# Substitutions in a nanobody against a bacterial ester cyclase

The nanobody covers a surface of this bacterial ester cyclase built from the end of a strand, the helix that follows it and several loops, including the proline-rich tail.

Target sequence: MDHAATVRRLYDLLSAGDVDRFGELLADDFVEHEETPGLAPTKEGVKAFFRMYLAAFPDLRMEPEDVLVSGDKAVARVRATGTHQGEFMGIPATGRSVDVQLIDIFRFGDGLVREHWGVIDALAMMQQLGVVPEGPPA

Starting nanobody sequence: QVKLEESGGGLVQAGGSLRLSCAASGRTFRILLMGWFRQTPGKERELVAAIMIDNGYTHYADSVKGRFTISRDNAKSTVYLQMNSLKPEDTAVYYCAALLRHSAVLYWGPGTQVTVSS

A model of the two together, with the target as the first chain:
Amino acid sequence: MDHAATVRRLYDLLSAGDVDRFGELLADDFVEHEETPGLAPTKEGVKAFFRMYLAAFPDLRMEPEDVLVSGDKAVARVRATGTHQGEFMGIPATGRSVDVQLIDIFRFGDGLVREHWGVIDALAMMQQLGVVPEGPPA
Amino acid sequence: QVKLEESGGGLVQAGGSLRLSCAASGRTFRILLMGWFRQTPGKERELVAAIMIDNGYTHYADSVKGRFTISRDNAKSTVYLQMNSLKPEDTAVYYCAALLRHSAVLYWGPGTQVTVSS
């Protein structure tokens, strides 16, 4: 399976809520470089993170808009959408929708994902949830 | 990679004032905003005030407008909550929170108790 196909399958599985099969695409020695307080930077930590995310956003969709492959790495530009229906990271359900961009970088080895880096438009997300006001008053 | 530590809580008489502090340590240059939430037993955590670190833009919950002021000291990586005209309904555990640039993760402090007696 080529790296681009594996990346698209990762997002399809997360959008389907299938964290177990998502985890099967990660190596046992997988390293997560995006820290989450209280979670280990491992395959099991990432699975736990997405279980929590899906509990808070049951209609989560992650749609790669572009996938670029170079050597053993792939880069995805991803649109994530969902409705905030449960507690997420200490924030009670708001009922509001999110629609944000991410950039994810994956390193592959032996057909499995071995490392991940990522960034998300955190300000946009918090503004959409109503945790942070939109626009500057100055 | 960011650690938050609140201080300044305590017992105060209605109509009194308290000043809470939250010091951030670690990779503080990544902090986009900081704020204060509060929680009473049996209720969900609610936003009290927030401040954008880069431009100083502030936001307040309606229940505290005109009584509470959030401010920042970027050189010390610290935010403050000046709480004036305190009411018994302001009694809660107050939590400092930080949002980092490019991360969906909020960092929380351990919280500080504020108790306002009648």

All structures and effects on binding here come from computational prediction, and none is measured. Numbering is sequential along each chain, without an antibody scheme. Each trial alters the parent sequence, the best design so far, so substituted residues always belong to the binder.

## Trial 1: phenylalanine in place of Asn55 and Tyr57, aspartate in place of Tyr107

In CDR2, Asn55 has no steady contact and Tyr57 lies against target Pro136 and Pro137. In CDR3, Tyr107 rests on target Pro37. Bearing these substitutions, the binder is predicted to bind far less strongly. No reliable pose emerges, so contacts cannot explain the loss.

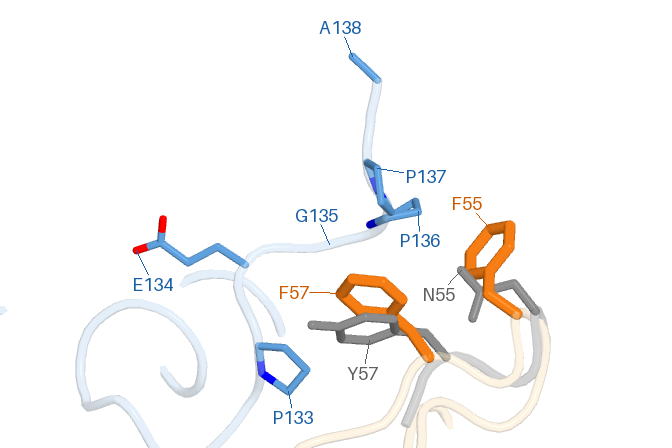
Phenylalanine in place of Asn55 and Tyr57 near target Pro133 to Ala138, with old side chains gray, new ones orange and target residues blue. Only one of the repeated predictions is pictured each time, with dashes for its possible hydrogen bonds; the text follows the consensus of the predictions, so the two can differ.

## Trial 2: asparagine in place of Ser103 and Ala104, glutamate in place of Leu106

Within CDR3, Ser103 grazes target Ile120 and Ala122, Ala104 sits against Ile120 and Met125, and Leu106 meets Ile91. Think of this set as a large downgrade to predicted binding. The binder cannot be placed confidently, though polar groups may plausibly suit this nonpolar patch poorly.

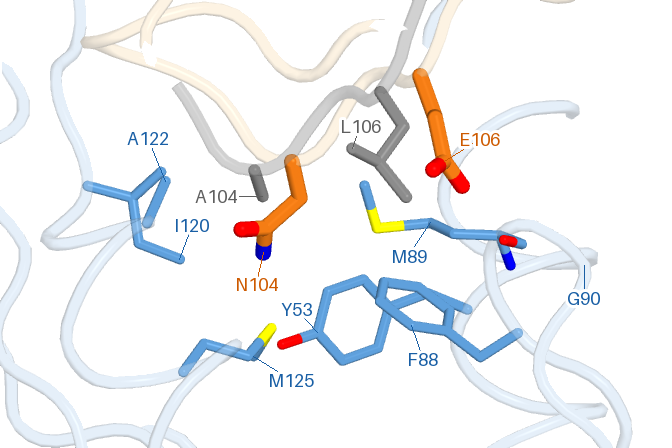
Asparagine in place of Ala104 and glutamate in place of Leu106, near target Met89, Ile120 and Met125.

## Trial 3: phenylalanine in place of Leu99, tyrosine in place of Val105, asparagine in place of Tyr107

Leu99 of CDR3 touches target Ala122 and Met126. Val105 meets target Pro37 and Met89, and Tyr107 shares Pro37. The predicted call is weakened binding relative to the parent sequence. Phe99 keeps the same partners and Tyr105 reaches target Thr36, Phe49 and Met89, but Asn107 only brushes Pro37. Uncovering that proline may contribute.

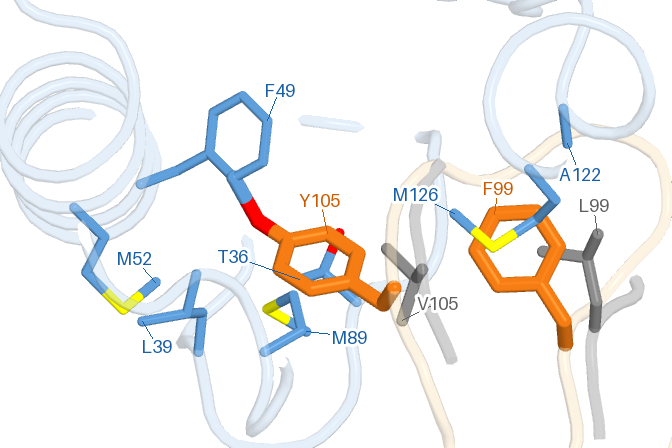
Tyrosine in place of Val105 and phenylalanine in place of Leu99, near target Thr36, Phe49, Met89 and Met126.

## Trial 4: threonine in place of Ala50, leucine in place of Met52, serine in place of Leu106

In CDR2, Ala50 lacks a steady partner and Met52 touches target Leu123. Leu106 meets target Ile91. Bearing these substitutions, the binder is predicted to bind more strongly, and all three carry forward.

Thr50 and Ser106 hydrogen-bond to the target backbone at Val131 and Met89 respectively, while Leu52 settles against target Val132. Small hydroxyl side chains probably suit these exposed loop backbones, but no single substitution can take the credit.

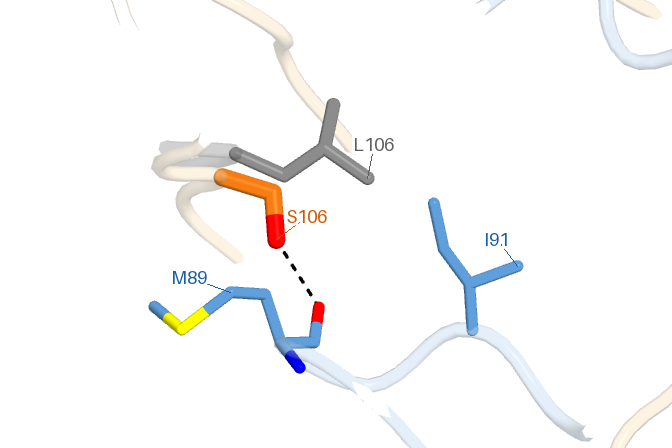
Serine in place of Leu106, beside target Met89 and Ile91.

## Trial 5: tryptophan in place of Leu33

Leu33 of CDR1 nestles among target Met126, Val131 and Val132. Think of this substitution as a downgrade to predicted binding. Trp33 keeps the valines but loses Met126, and binder Leu47 loses Val131. The large ring seems to fit poorly in these surroundings.

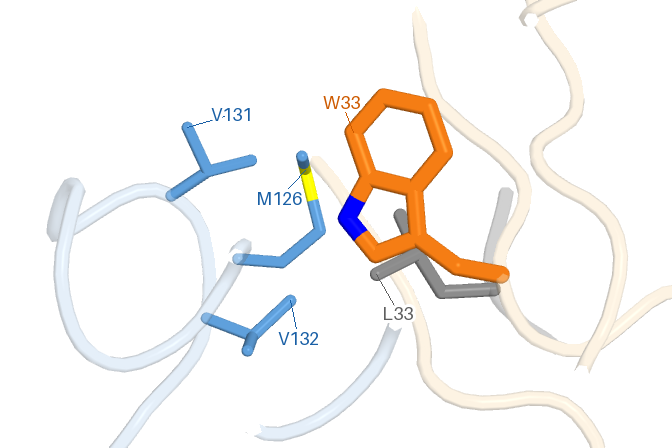
Tryptophan in place of Leu33, beside target Met126, Val131 and Val132.

## Trial 6: valine in place of Leu99 and Ser103, arginine in place of Ser106

Leu99 touches target Met126, Ser103 skims Ile120 and Ala122, and Ser106 bonds to the Met89 backbone. The predicted call is greatly weakened binding. Val99 retains Met126 and Arg106 retains the bond, while Val103 meets target Glu34. Binder Ala104 and Val105 lose target Phe88 and Thr36 respectively, suggesting an unfavorable shift of CDR3.

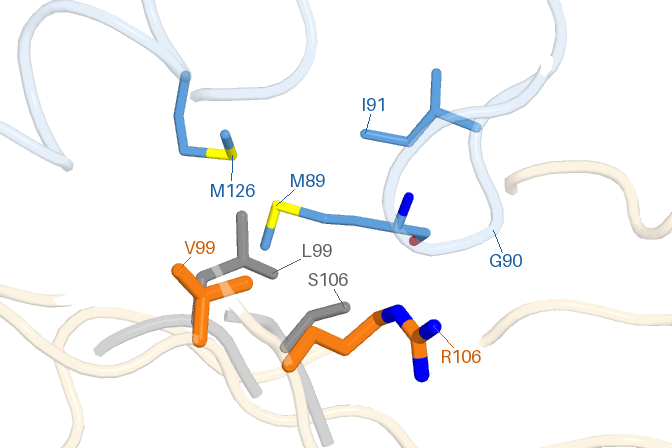
Arginine in place of Ser106 and valine in place of Leu99, near target Met89, Ile91 and Met126.

## Trial 7: glutamine in place of Leu33, valine in place of Thr50 and His102

Leu33 contacts target Met126, Val131 and Val132, and Thr50 bonds to the Val131 backbone. His102 of CDR3 lies on target Val119 and pairs backbones with Ile120. Bearing these substitutions, the binder is expected to bind far less strongly.

Val102 preserves the strand contacts, but Gln33 and Val50 hardly reach the target, and binder Ser106 loses its hydrogen bond. The likelier causes are lost nonpolar packing at 33 and the missing hydroxyl at 50.

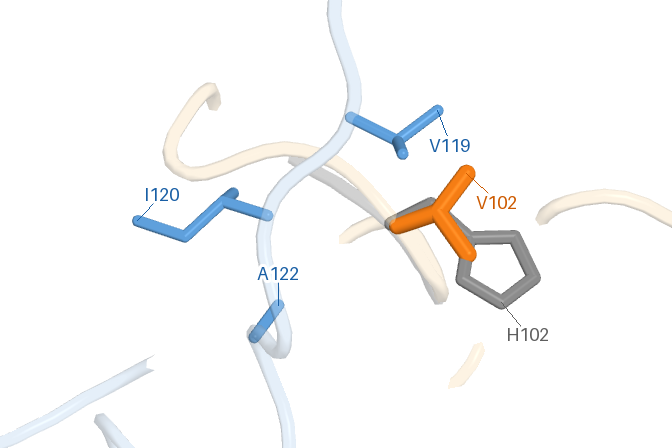
Valine in place of His102, beside target Val119, Ile120 and Ala122.

## Trial 8: lysine in place of Tyr107

Tyr107 rests on target Pro37. Think of lysine here as a downgrade to modelled binding. Lys107 still touches Pro37, and both it and binder Arg30 form salt bridges with target Glu35, but packing on target Val131 and Thr36 diminishes. Exposed charge pairs often gain little in water, and probably cannot replace an aromatic ring against proline.

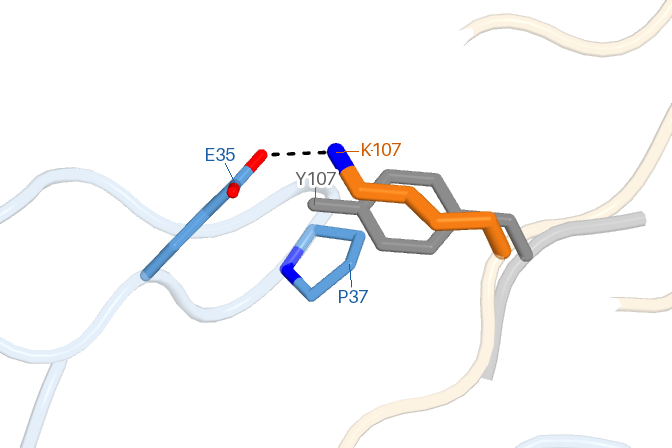
Lysine in place of Tyr107, beside target Glu35 and Pro37.

## Trial 9: serine in place of Arg30, alanine in place of Thr50, glycine in place of Ser103

Arg30 of CDR1 has no lasting contact, Thr50 bonds to target Val131, and Ser103 brushes target Ile120 and Ala122. The computed call is greatly weakened binding. Ser30 and Gly103 find no firm partners, Ala50 cannot supply threonine's hydrogen bond, and binder Trp108 loses its bond to target Met89. Those losses, perhaps with glycine's added flexibility, may explain the result.

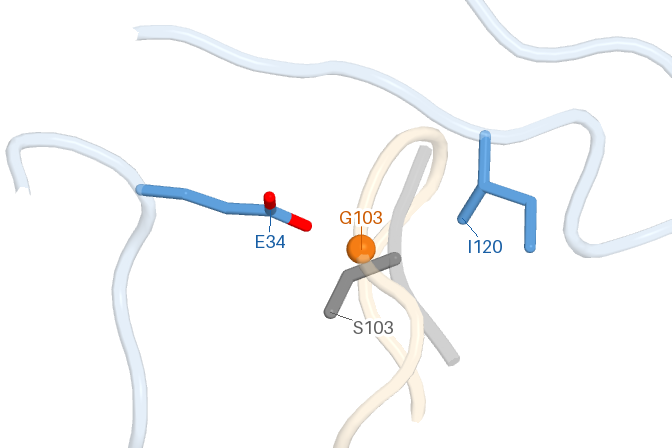
Glycine in place of Ser103, near target Glu34 and Ile120.

## Trial 10: asparagine in place of Leu99

Leu99 leans on Met126 of the target helix. Bearing this substitution, the binder is predicted to bind more strongly, and Asn99 joins the parent sequence.

Asparagine itself only grazes Met126. Binder Thr50 and Ala104 gain packing on target Val131 and Met125 respectively, while binder Leu33 and Leu47 lose Val131 and Ser106 loses its hydrogen bond. The interface may settle better overall, but these mixed changes give no clear explanation.

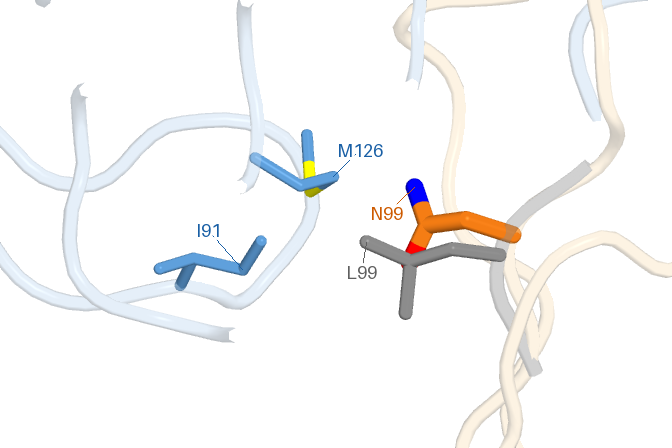
Asparagine in place of Leu99, near target Ile91 and Met126.

## Trial 11: aspartate in place of Tyr57, threonine in place of Ser103, arginine in place of Tyr107

Tyr57 covers target Gly135 and Pro136, and Ser103 skims Ile120 and Ala122. Tyr107 touches target Pro37 and hydrogen-bonds to Glu35. Think of this set as a downgrade to predicted binding. Thr103 bonds to target Glu34 and Arg107 keeps Pro37, but Asp57 scarcely reaches the tail. Losing aromatic packing probably outweighs the new bond.

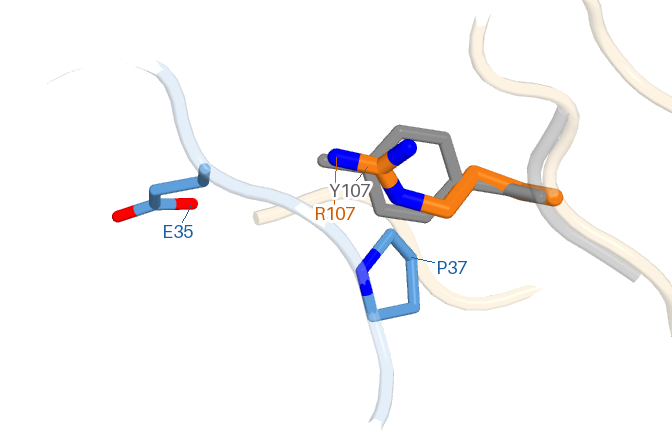
Arginine in place of Tyr107, beside target Glu35 and Pro37.

## Trial 12: tryptophan in place of Leu33

Leu33 now contacts target Met126 and Val132. The predicted call is improved binding relative to the parent sequence, and Trp33 carries forward.

The ring spans target Met126, Val131 and Val132, and binder Leu47 regains Val131. The only sequence difference from trial 5 is Asn99, so the two positions are coupled. Both face Met126, and replacing leucine at 99 plausibly leaves room for tryptophan.

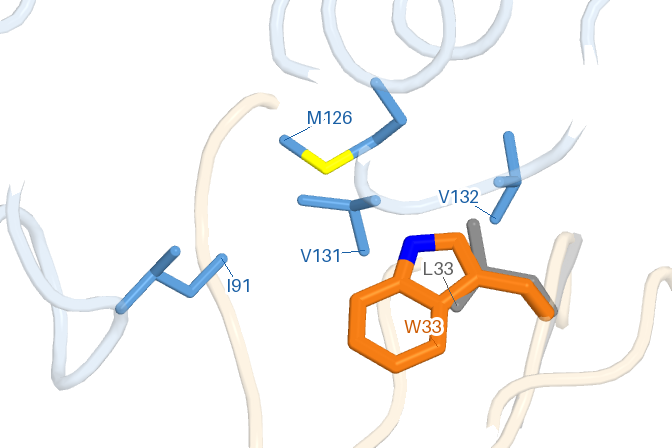
Tryptophan in place of Leu33, near target Ile91, Met126, Val131 and Val132.

## Trial 13: arginine in place of His59

His59 of CDR2 hydrogen-bonds to the backbone of target Gly130. Bearing arginine, the binder is predicted to bind with about unchanged strength, so histidine stays. Arg59 keeps the bond and adds packing on target Gly130 and Val132, but repulsion from nearby target Arg96 may cancel the gain.

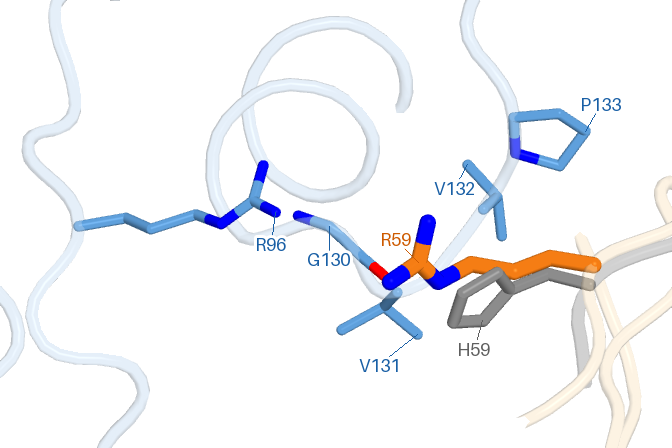
Arginine in place of His59, near target Arg96, Gly130 and Val132.

## Trial 14: asparagine in place of Thr58

Thr58 of CDR2 makes only glancing contact with target Pro133. Think of this substitution as neutral for predicted binding; threonine stays. Asn58 is equally peripheral, which probably explains the indifference.

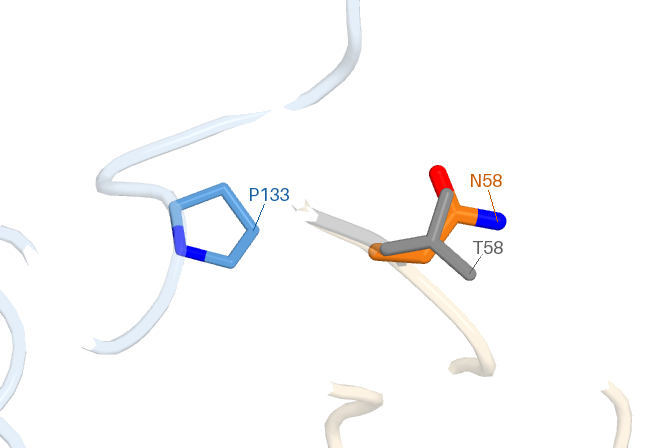
Asparagine in place of Thr58, near target Pro133.

## Trial 15: glutamate in place of Ser103

Ser103 lightly touches target Ile120 and Ala122. The predicted call is essentially unchanged binding, and serine stays. Glu103 only brushes those residues and target Glu35, so its charge probably remains in solvent.

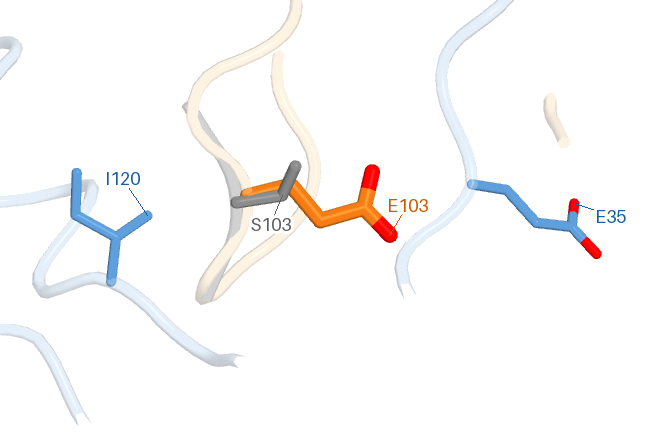
Glutamate in place of Ser103, near target Glu35 and Ile120.

## The resulting design

The best design comes from trial 12 and carries Trp33, Thr50, Leu52, Asn99 and Ser106. It is predicted to bind far more strongly than the starting nanobody, with a confidently modelled interface.

Final sequence: QVKLEESGGGLVQAGGSLRLSCAASGRTFRILWMGWFRQTPGKERELVATILIDNGYTHYADSVKGRFTISRDNAKSTVYLQMNSLKPEDTAVYYCAANLRHSAVSYWGPGTQVTVSS

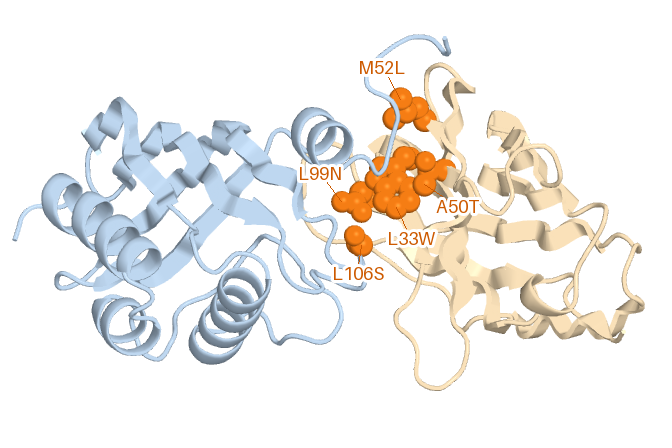
The whole final complex, with the target pale blue, the binder pale orange and side chains that differ from the start as orange spheres.

## What this target wants from a binder

The predictions favor nonpolar packing supported by hydrogen bonds to the target backbone. Around target Met126, Val131 and Val132, they favor binder tryptophan at 33, provided it comes with asparagine at 99 instead of leucine. Threonine at 50, leucine at 52 and serine at 106 are favored as a group, and the threonine's backbone bond persists in the final model.

In that model, binder His102 pairs with the target strand, the small nonpolar Ala104 and Val105 cover the patch around target Phe88 and Met89, and framework Trp108 bonds to the Met89 backbone. Binder tyrosines at 57 and 107 lie against target prolines, with the more direct evidence supporting Tyr107.

The predictions argue against trading Tyr107 for a charged residue. Less certainly, because the substitutions come in groups, they argue against removing the hydroxyl at 50 or placing asparagine at 104 and a charge at 106. The single substitutions tried at 58, 59 and 103 are tolerated but offer no predicted gain.